The target is the sulfur reduction protein DsrE from Gammaproteobacteria.

Target sequence (residues cited without a prefix): MTISNTKKDILVFAISDHAEAMRVAAGLTIFGHRVSCIFVDRHIEENAETIENAELLELCEIEPLSILDDANMQQIDQVQFRAELDKSNHILTI

Starting antibody Fv (heavy chain H: and light chain L:, each numbered sequentially): VH: EVQLQESGPSLVKPSQTLSLTCSVTGDSASNLRLSWIRKFPGNKLEYMGYISEFGSSRYHPSLKSRISITRDTSKNQHYLQLSSVTTEDTATYYCANLIKDYWGEGTLVTVSA VL: DIVLTQSPATLSVTPGDSVSLSCRASQSVDNRLHWYQQKSHESPRLLIKYASSLESGIPSRFSGSGSGTDFTLSINSVETEDFGMYFCQQSSPLLKTFGGGTKLEIK

Predicted starting complex, target first:
Amino acid sequence: MTISNTKKDILVFAISDHAEAMRVAAGLTIFGHRVSCIFVDRHIEENAETIENAELLELCEIEPLSILDDANMQQIDQVQFRAELDKSNHILTI
Amino acid sequence: EVQLQESGPSLVKPSQTLSLTCSVTGDSASNLRLSWIRKFPGNKLEYMGYISEFGSSRYHPSLKSRISITRDTSKNQHYLQLSSVTTEDTATYYCANLIKDYWGEGTLVTVSA
Amino acid sequence: DIVLTQSPATLSVTPGDSVSLSCRASQSVDNRLHWYQQKSHESPRLLIKYASSLESGIPSRFSGSGSGTDFTLSINSVETEDFGMYFCQQSSPLLKTFGGGTKLEIK
Repeated sequence: MTISNTKKDILVFAISDHAEAMRVAAGLTIFGHRVSCIFVDRHIEENAETIENAELLELCEIEPLSILDDANMQQIDQVQFRAELDKSNHILTI
Repeated sequence: EVQLQESGPSLVKPSQTLSLTCSVTGDSASNLRLSWIRKFPGNKLEYMGYISEFGSSRYHPSLKSRISITRDTSKNQHYLQLSSVTTEDTATYYCANLIKDYWGEGTLVTVSA
Repeated sequence: DIVLTQSPATLSVTPGDSVSLSCRASQSVDNRLHWYQQKSHESPRLLIKYASSLESGIPSRFSGSGSGTDFTLSINSVETEDFGMYFCQQSSPLLKTFGGGTKLEIK
């Protein structure tokens, strides 16, 4: 871990628990970090918790991203995905 | 694939409310995230706002006192309402999904006495 | 609000010329800058996403570069079907905005 007492670039991969990944991404942003949230393995689950947490992401100014082809999430290609990886200080998989 | 089509009146008087409908058809048309964009005379584009796949709306700050973006999921229709229009609201109005680059054909609305 | 300033406002060229269109953001948008083309009587069409990623089906004569605040759309050897309006659009959080546009016209 780099020794920084300042704002970090954090990448949250949403894999097994989409609602939790969204909640964590929002919480890290409230703590002052720059956060990206990328859905990597499947389309976002649609349930009451993910709906609520999607609104939380919007309030925190986090646009969820996906490597999958999805008309409802901003898709990123391999170049953009590599760029997100390269600039991040920390990666969380949830 | 999805098709988008705008409809509504082509002429609206100043101070009235402009109401447009975007009809969504095709595969995967349900709960589509949808934006409204307008093109003014002189070829300037303005992003007006969107409604998410979950039904929450967000608007450009310059319009937020006059704009409403809603939907009826049972009809796969989305609605734009813009109140208190002036001649400066004359534009071609588009509905779009910017993620997949789906656009309607656009509908010209003229605001004139 | 993030303001996108496009220059030049109009670019008159002969088919076969190579051109560059500029888009400058009032603050950093990282790589969240996209390019659209709109021809007369048509809806806009996405050309480049995330500054440099060519959209599927777009000819390879189009390319994009830049990051942060300064972005360029390049067209190598302009063809007659390329004339029309070009817009940059940023998608950083909360508020998407379009640039004022560059009109590419035949000299």

Every structure and every change in binding described here is a computed prediction, not a measurement.

The first round tries H:L32R + H:F54Y on the target: a probable impairment. H:L32, in CDR-H1, only grazes A71 and N72, while H:F54, in CDR-H2, rests against E46, I51 and A54. One swap puts a charge in place of a hydrocarbon side chain, and the other adds a hydroxyl. The variant cannot be placed reliably, and neither swap can be singled out.

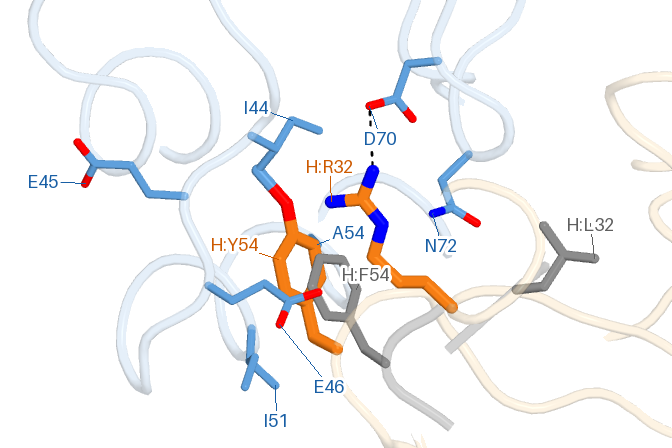
H:L32R and H:F54Y near target E46, I51, A54 and N72, with old side chains gray, new ones orange and target residues blue. Only one of the repeated predictions is pictured each time, with dashes for its possible hydrogen bonds; the text goes by what most predictions agree on, which may be fewer bonds.

The interface after H:S52L + H:N97S + L:Y50F is plausibly less stable. H:S52 hardly reaches E58, but H:N97 in CDR-H3 hydrogen-bonds to the A71 backbone, and L:Y50 in CDR-L2 to Q74. A shorter serine and a ring without its hydroxyl could forfeit these bonds, though the new pose is too uncertain to tell.

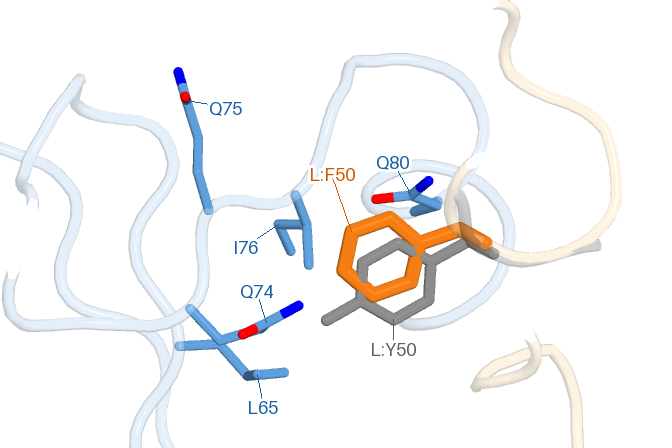
L:Y50F, laid onto the earlier pose, near target Q74 and Q80.

With H:E53S + H:F54L, the binder is predicted to bind about as well as before. Serine keeps the contact with N72. Leucine retains E46 and I51 but loses A54, and H:N31 gains a hydrogen bond to E46. An aromatic ring at H:54 thus seems dispensable in this pairing. The starting design remains the running best.

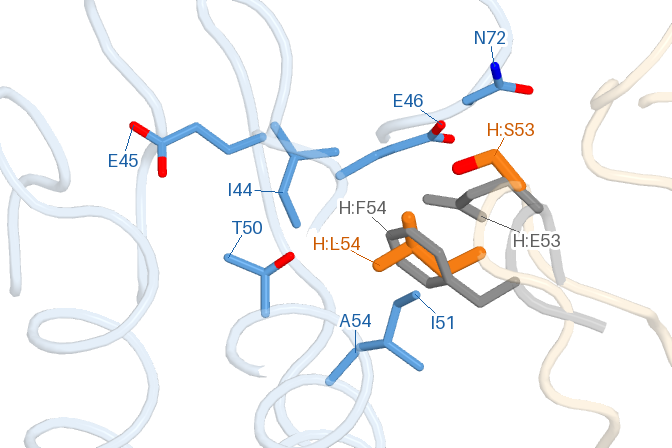
H:E53S and H:F54L near target E46, I51, A54 and N72.

For H:E53D, predicted binding deteriorates relative to the running best. The glutamate lies against N72, and aspartate holds the same charge closer to the backbone. No dependable pose emerges. Since the shorter serine is tolerated alongside H:F54L, the placement of the charge may matter more than lost reach.

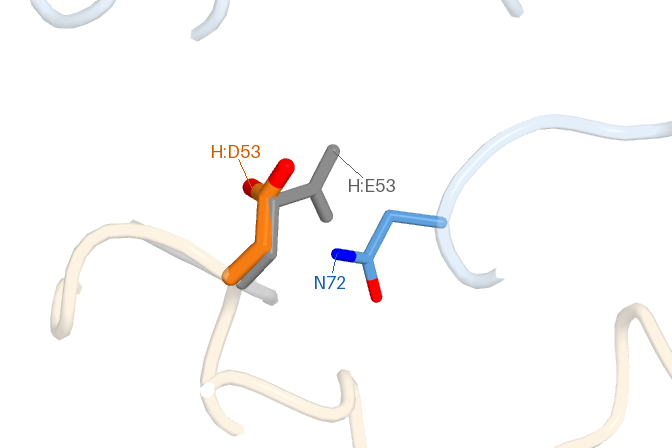
H:E53D beside target N72.

L:K49F is a probable impairment. This framework lysine only brushes Q75 and Q80. A rigid, nonpolar ring may suit those amides poorly, but the variant's placement is unresolved and such faint contacts explain little.

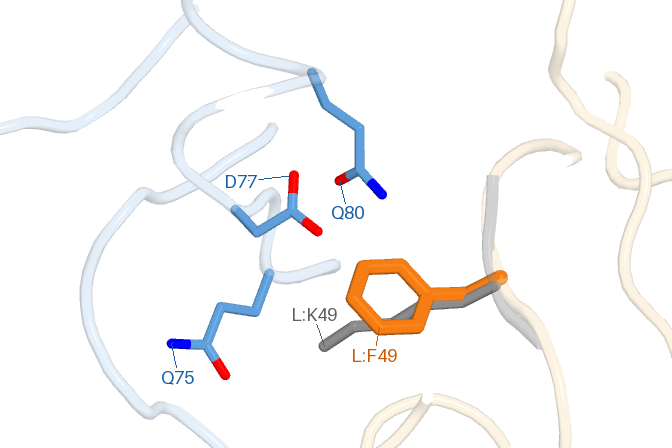
L:K49F, laid onto the earlier pose, near target Q75, D77 and Q80.

After H:S56E + H:I99L + L:R32K, the interface is plausibly less stable. H:S56 hydrogen-bonds to E58, H:I99 lies along the A71–Q74 loop, and L:R32 forms a salt bridge with E84. A glutamate facing E58 invites repulsion, but without a trustworthy pose its effect cannot be separated from the other swaps.

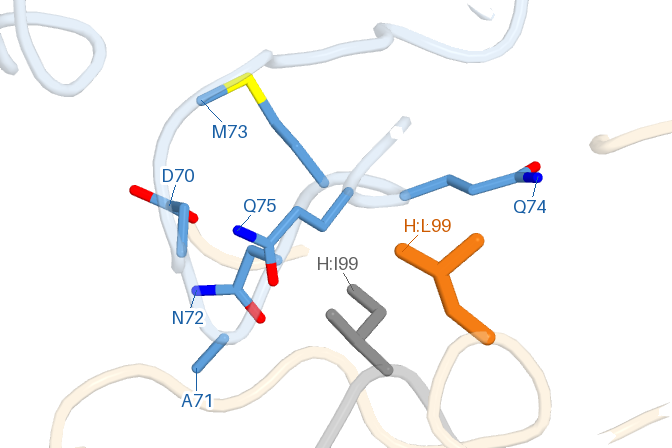
H:I99L beside the target loop from D70 to Q75.

L:Y50H is expected to make the antibody bind worse. Besides its hydrogen bond, the tyrosine presses against Q74 and Q80. The smaller, more polar histidine may cover them less well, although its own contacts are uncertain.

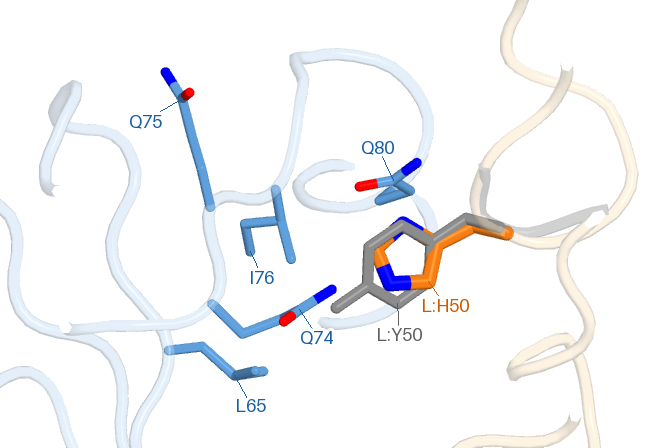
L:Y50H, laid onto the earlier pose, near target Q74, I76 and Q80.

With H:I99M, modelled binding deteriorates. Isoleucine touches A71, N72, M73 and Q74, whereas the methionine variant finds no convincing arrangement. Both are hydrophobic, so the shape or flexibility of the side chain probably matters against this loop.

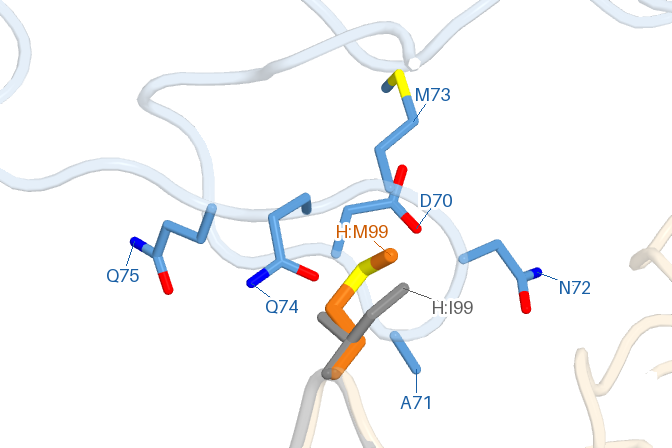
H:I99M, laid onto the earlier pose, beside target A71 to Q74.

L:S92E is a probable improvement and gives a new running best. Neither residue at this CDR-L3 position makes a steady contact with the target at this stage, so the contacts do not explain the gain.

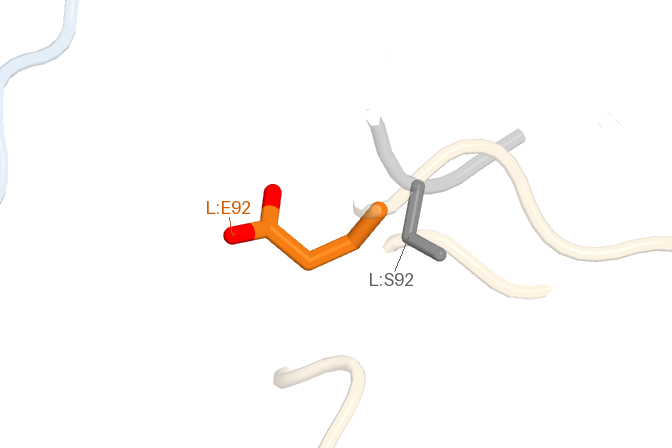
L:S92E, with no target residue close enough to be drawn.

The interface after H:R33K + H:F54Y + H:I99Y is plausibly more stable, and all three swaps are carried forward. H:K33 preserves the backbone hydrogen bond to N72, which needs no particular side chain. H:Y54 keeps E46, I51 and A54 but lets go of I44.

H:Y99 retains the A71–Q74 contacts and also reaches E63, touching it and forming a hydrogen bond. A broad ring tipped with a donor suits a loop with a carboxylate nearby, so this is an attractive explanation, though no variant isolates it. The return of H:F54Y shows that its presence in the first round's loss does not rule it out.

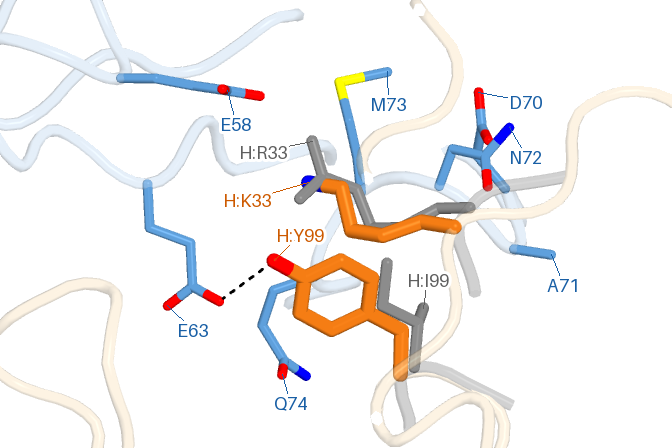
H:I99Y and H:R33K near target E58, E63 and A71 to Q74.

H:E53Q is predicted to make the antibody bind better and joins the running best. Glutamine still lies against N72. Elsewhere, H:N97 settles against A71 and L:K49 gains a hydrogen bond to the Q75 backbone. Removing a negative charge near E46 may be what helps, which fits the neutral serine being tolerated and aspartate faring worse.

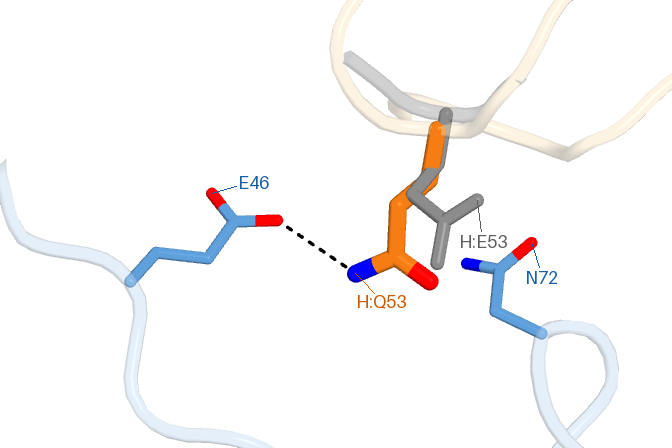
H:E53Q near target E46 and N72.

For H:K100F, predicted binding deteriorates sharply. This CDR-H3 lysine forms a salt bridge with D69 and leans on A71. Phenylalanine cannot pair with a carboxylate, a likely reason for the loss, and the variant has no reliable pose.

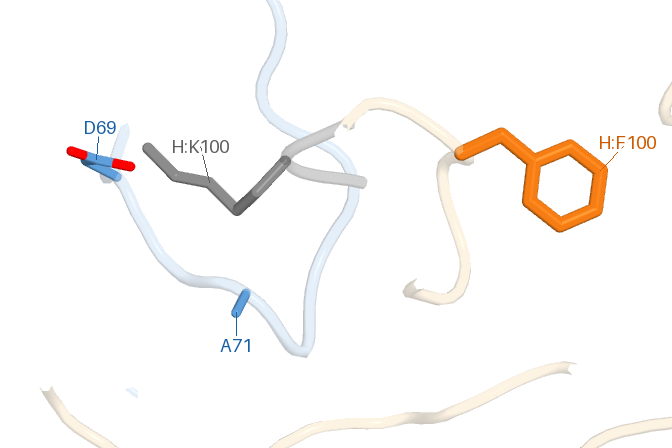
H:K100F, laid onto the earlier pose, near target D69 and A71.

H:N97E is a probable impairment, and a large one. Asparagine touches A71 and hydrogen-bonds to its backbone. Glutamate is longer, charged and unable to donate such a bond, so it may be a poor match for this loop. Its actual placement is uncertain.

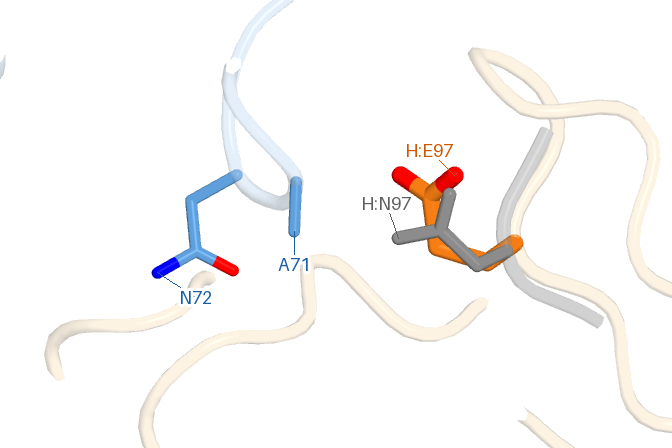
H:N97E beside target A71 and N72.

After H:R58Y, the interface is plausibly less stable. The CDR-H2 arginine hydrogen-bonds to the backbone of the target's E58 and forms a salt bridge with E61, while tyrosine merely rests against E58.

The neighbors rearrange: H:K33 pairs with E58, H:Y50 leans on it, and H:S56 moves its hydrogen bond from E58 to E55. The contacts of H:Y54 with E46 and L:K49 with Q75 disappear. The new interactions apparently do not make up for losing arginine at this acidic patch.

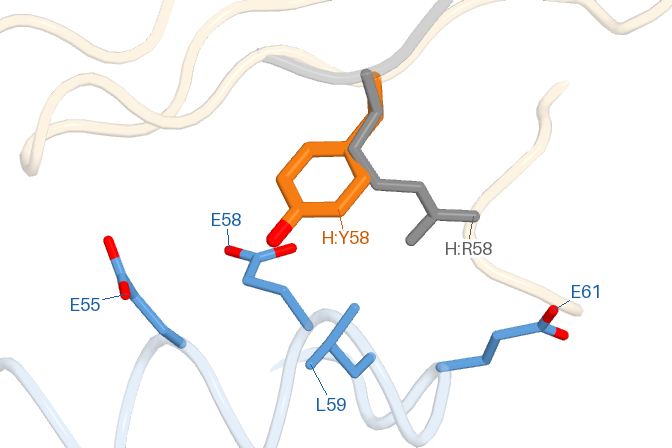
H:R58Y near target E55, E58 and E61.

H:Q53Y + H:N97F + L:D30W is expected to make the antibody bind far worse. H:Y53 gains a hydrogen bond to E46, but H:F97 touches A71 without bonding to it. In CDR-L1, L:W30 trades salt bridges with R34 and K87 for simple contact with K87. H:N31 and H:K33 also lose their backbone bonds to N72, and H:Y54 leaves E46. Together, the rings seem to supply bulk where the target favors polar partners.

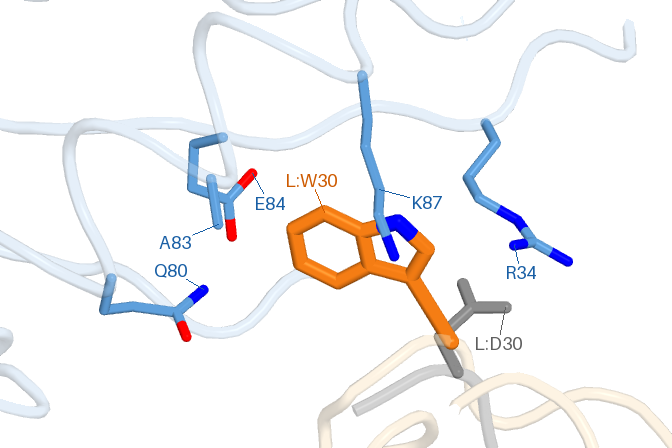
L:D30W near target R34, E84 and K87.

With L:S91R, predicted binding stays about level with the running best, and the swap is not kept. The CDR-L3 serine scarcely meets E63, and arginine forms a hydrogen bond with Q74. Meanwhile H:N97 fits less closely against A71 and L:K49 loses its bond to Q75, which may cancel the gain.

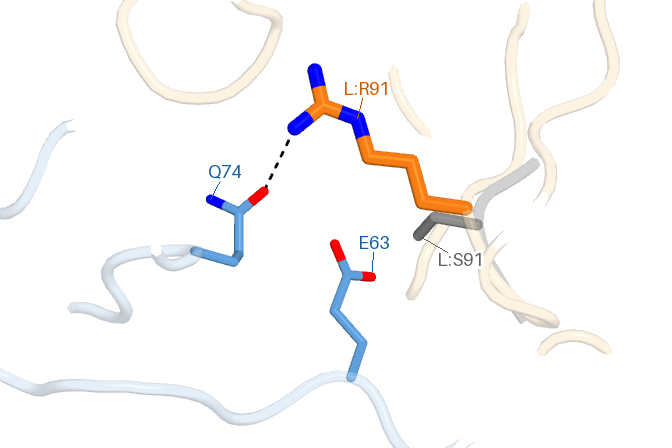
L:S91R near target E63 and Q74.

L:Y50L + L:P93T is a probable improvement, and both swaps are kept. By this stage L:Y50 makes no hydrogen bond to Q74. Leucine maintains contact with Q74 and Q80 while giving up I76, and L:T93, like the proline, only skims E61.

Elsewhere, H:Y50 closes on E58 and L:D30 on R34, although L:D30 also nears the like-charged E84. H:Y54 leaves E46, H:S56 loses its bond to E58, and H:N97 loosens against A71. This mixed exchange does not clearly explain the gain or assign it to either swap.

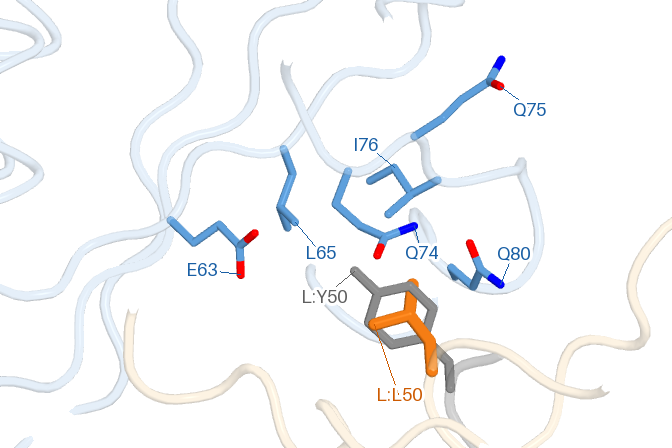
L:Y50L near target Q74, I76 and Q80.

The best design overall carries H:R33K + H:E53Q + H:F54Y + H:I99Y + L:Y50L + L:S92E + L:P93T. It is predicted to bind far better than the start, with a confidently modelled interface in which L:E92 now forms a salt bridge with R34.

Final sequence: VH: EVQLQESGPSLVKPSQTLSLTCSVTGDSASNLKLSWIRKFPGNKLEYMGYISQYGSSRYHPSLKSRISITRDTSKNQHYLQLSSVTTEDTATYYCANLYKDYWGEGTLVTVSA VL: DIVLTQSPATLSVTPGDSVSLSCRASQSVDNRLHWYQQKSHESPRLLIKLASSLESGIPSRFSGSGSGTDFTLSINSVETEDFGMYFCQQSETLLKTFGGGTKLEIK

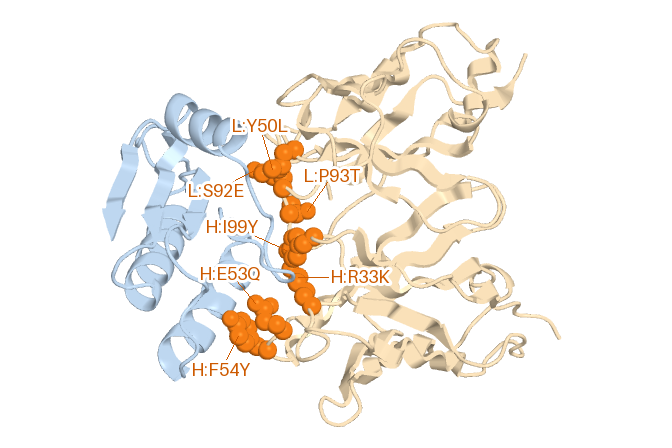
The whole final complex, with the target pale blue, the binder pale orange and side chains that differ from the start as orange spheres.

The predictions favor a binder that grips the target's D69–Q74 loop with polar partners: lysine at H:100 for D69, asparagine at H:97 for the A71 backbone, and the backbones of H:31 and H:33 for N72. A neutral glutamine is preferred at H:53. Tyrosine at H:99, adopted with other swaps, spans this loop and E63.

Around the loop, the models favor complementary charges. H:R58 and L:K96 meet the acidic E61 and E63, with H:Y50 bonding to E58 and L:L94 lying across all three. L:D30 and L:E92 answer R34, L:D30 also pairs with K87, and L:R32 pairs with E84. Largely nonpolar side chains serve at H:54, over I51 and A54, and at L:50, over Q74 and Q80.

The predictions disfavor an acid at H:53 or H:97, methionine at H:99, histidine at L:50 and phenylalanine at L:49. They also weigh against replacing a salt-bridging residue with an aromatic ring, as the single swaps at H:58 and H:100 show most clearly.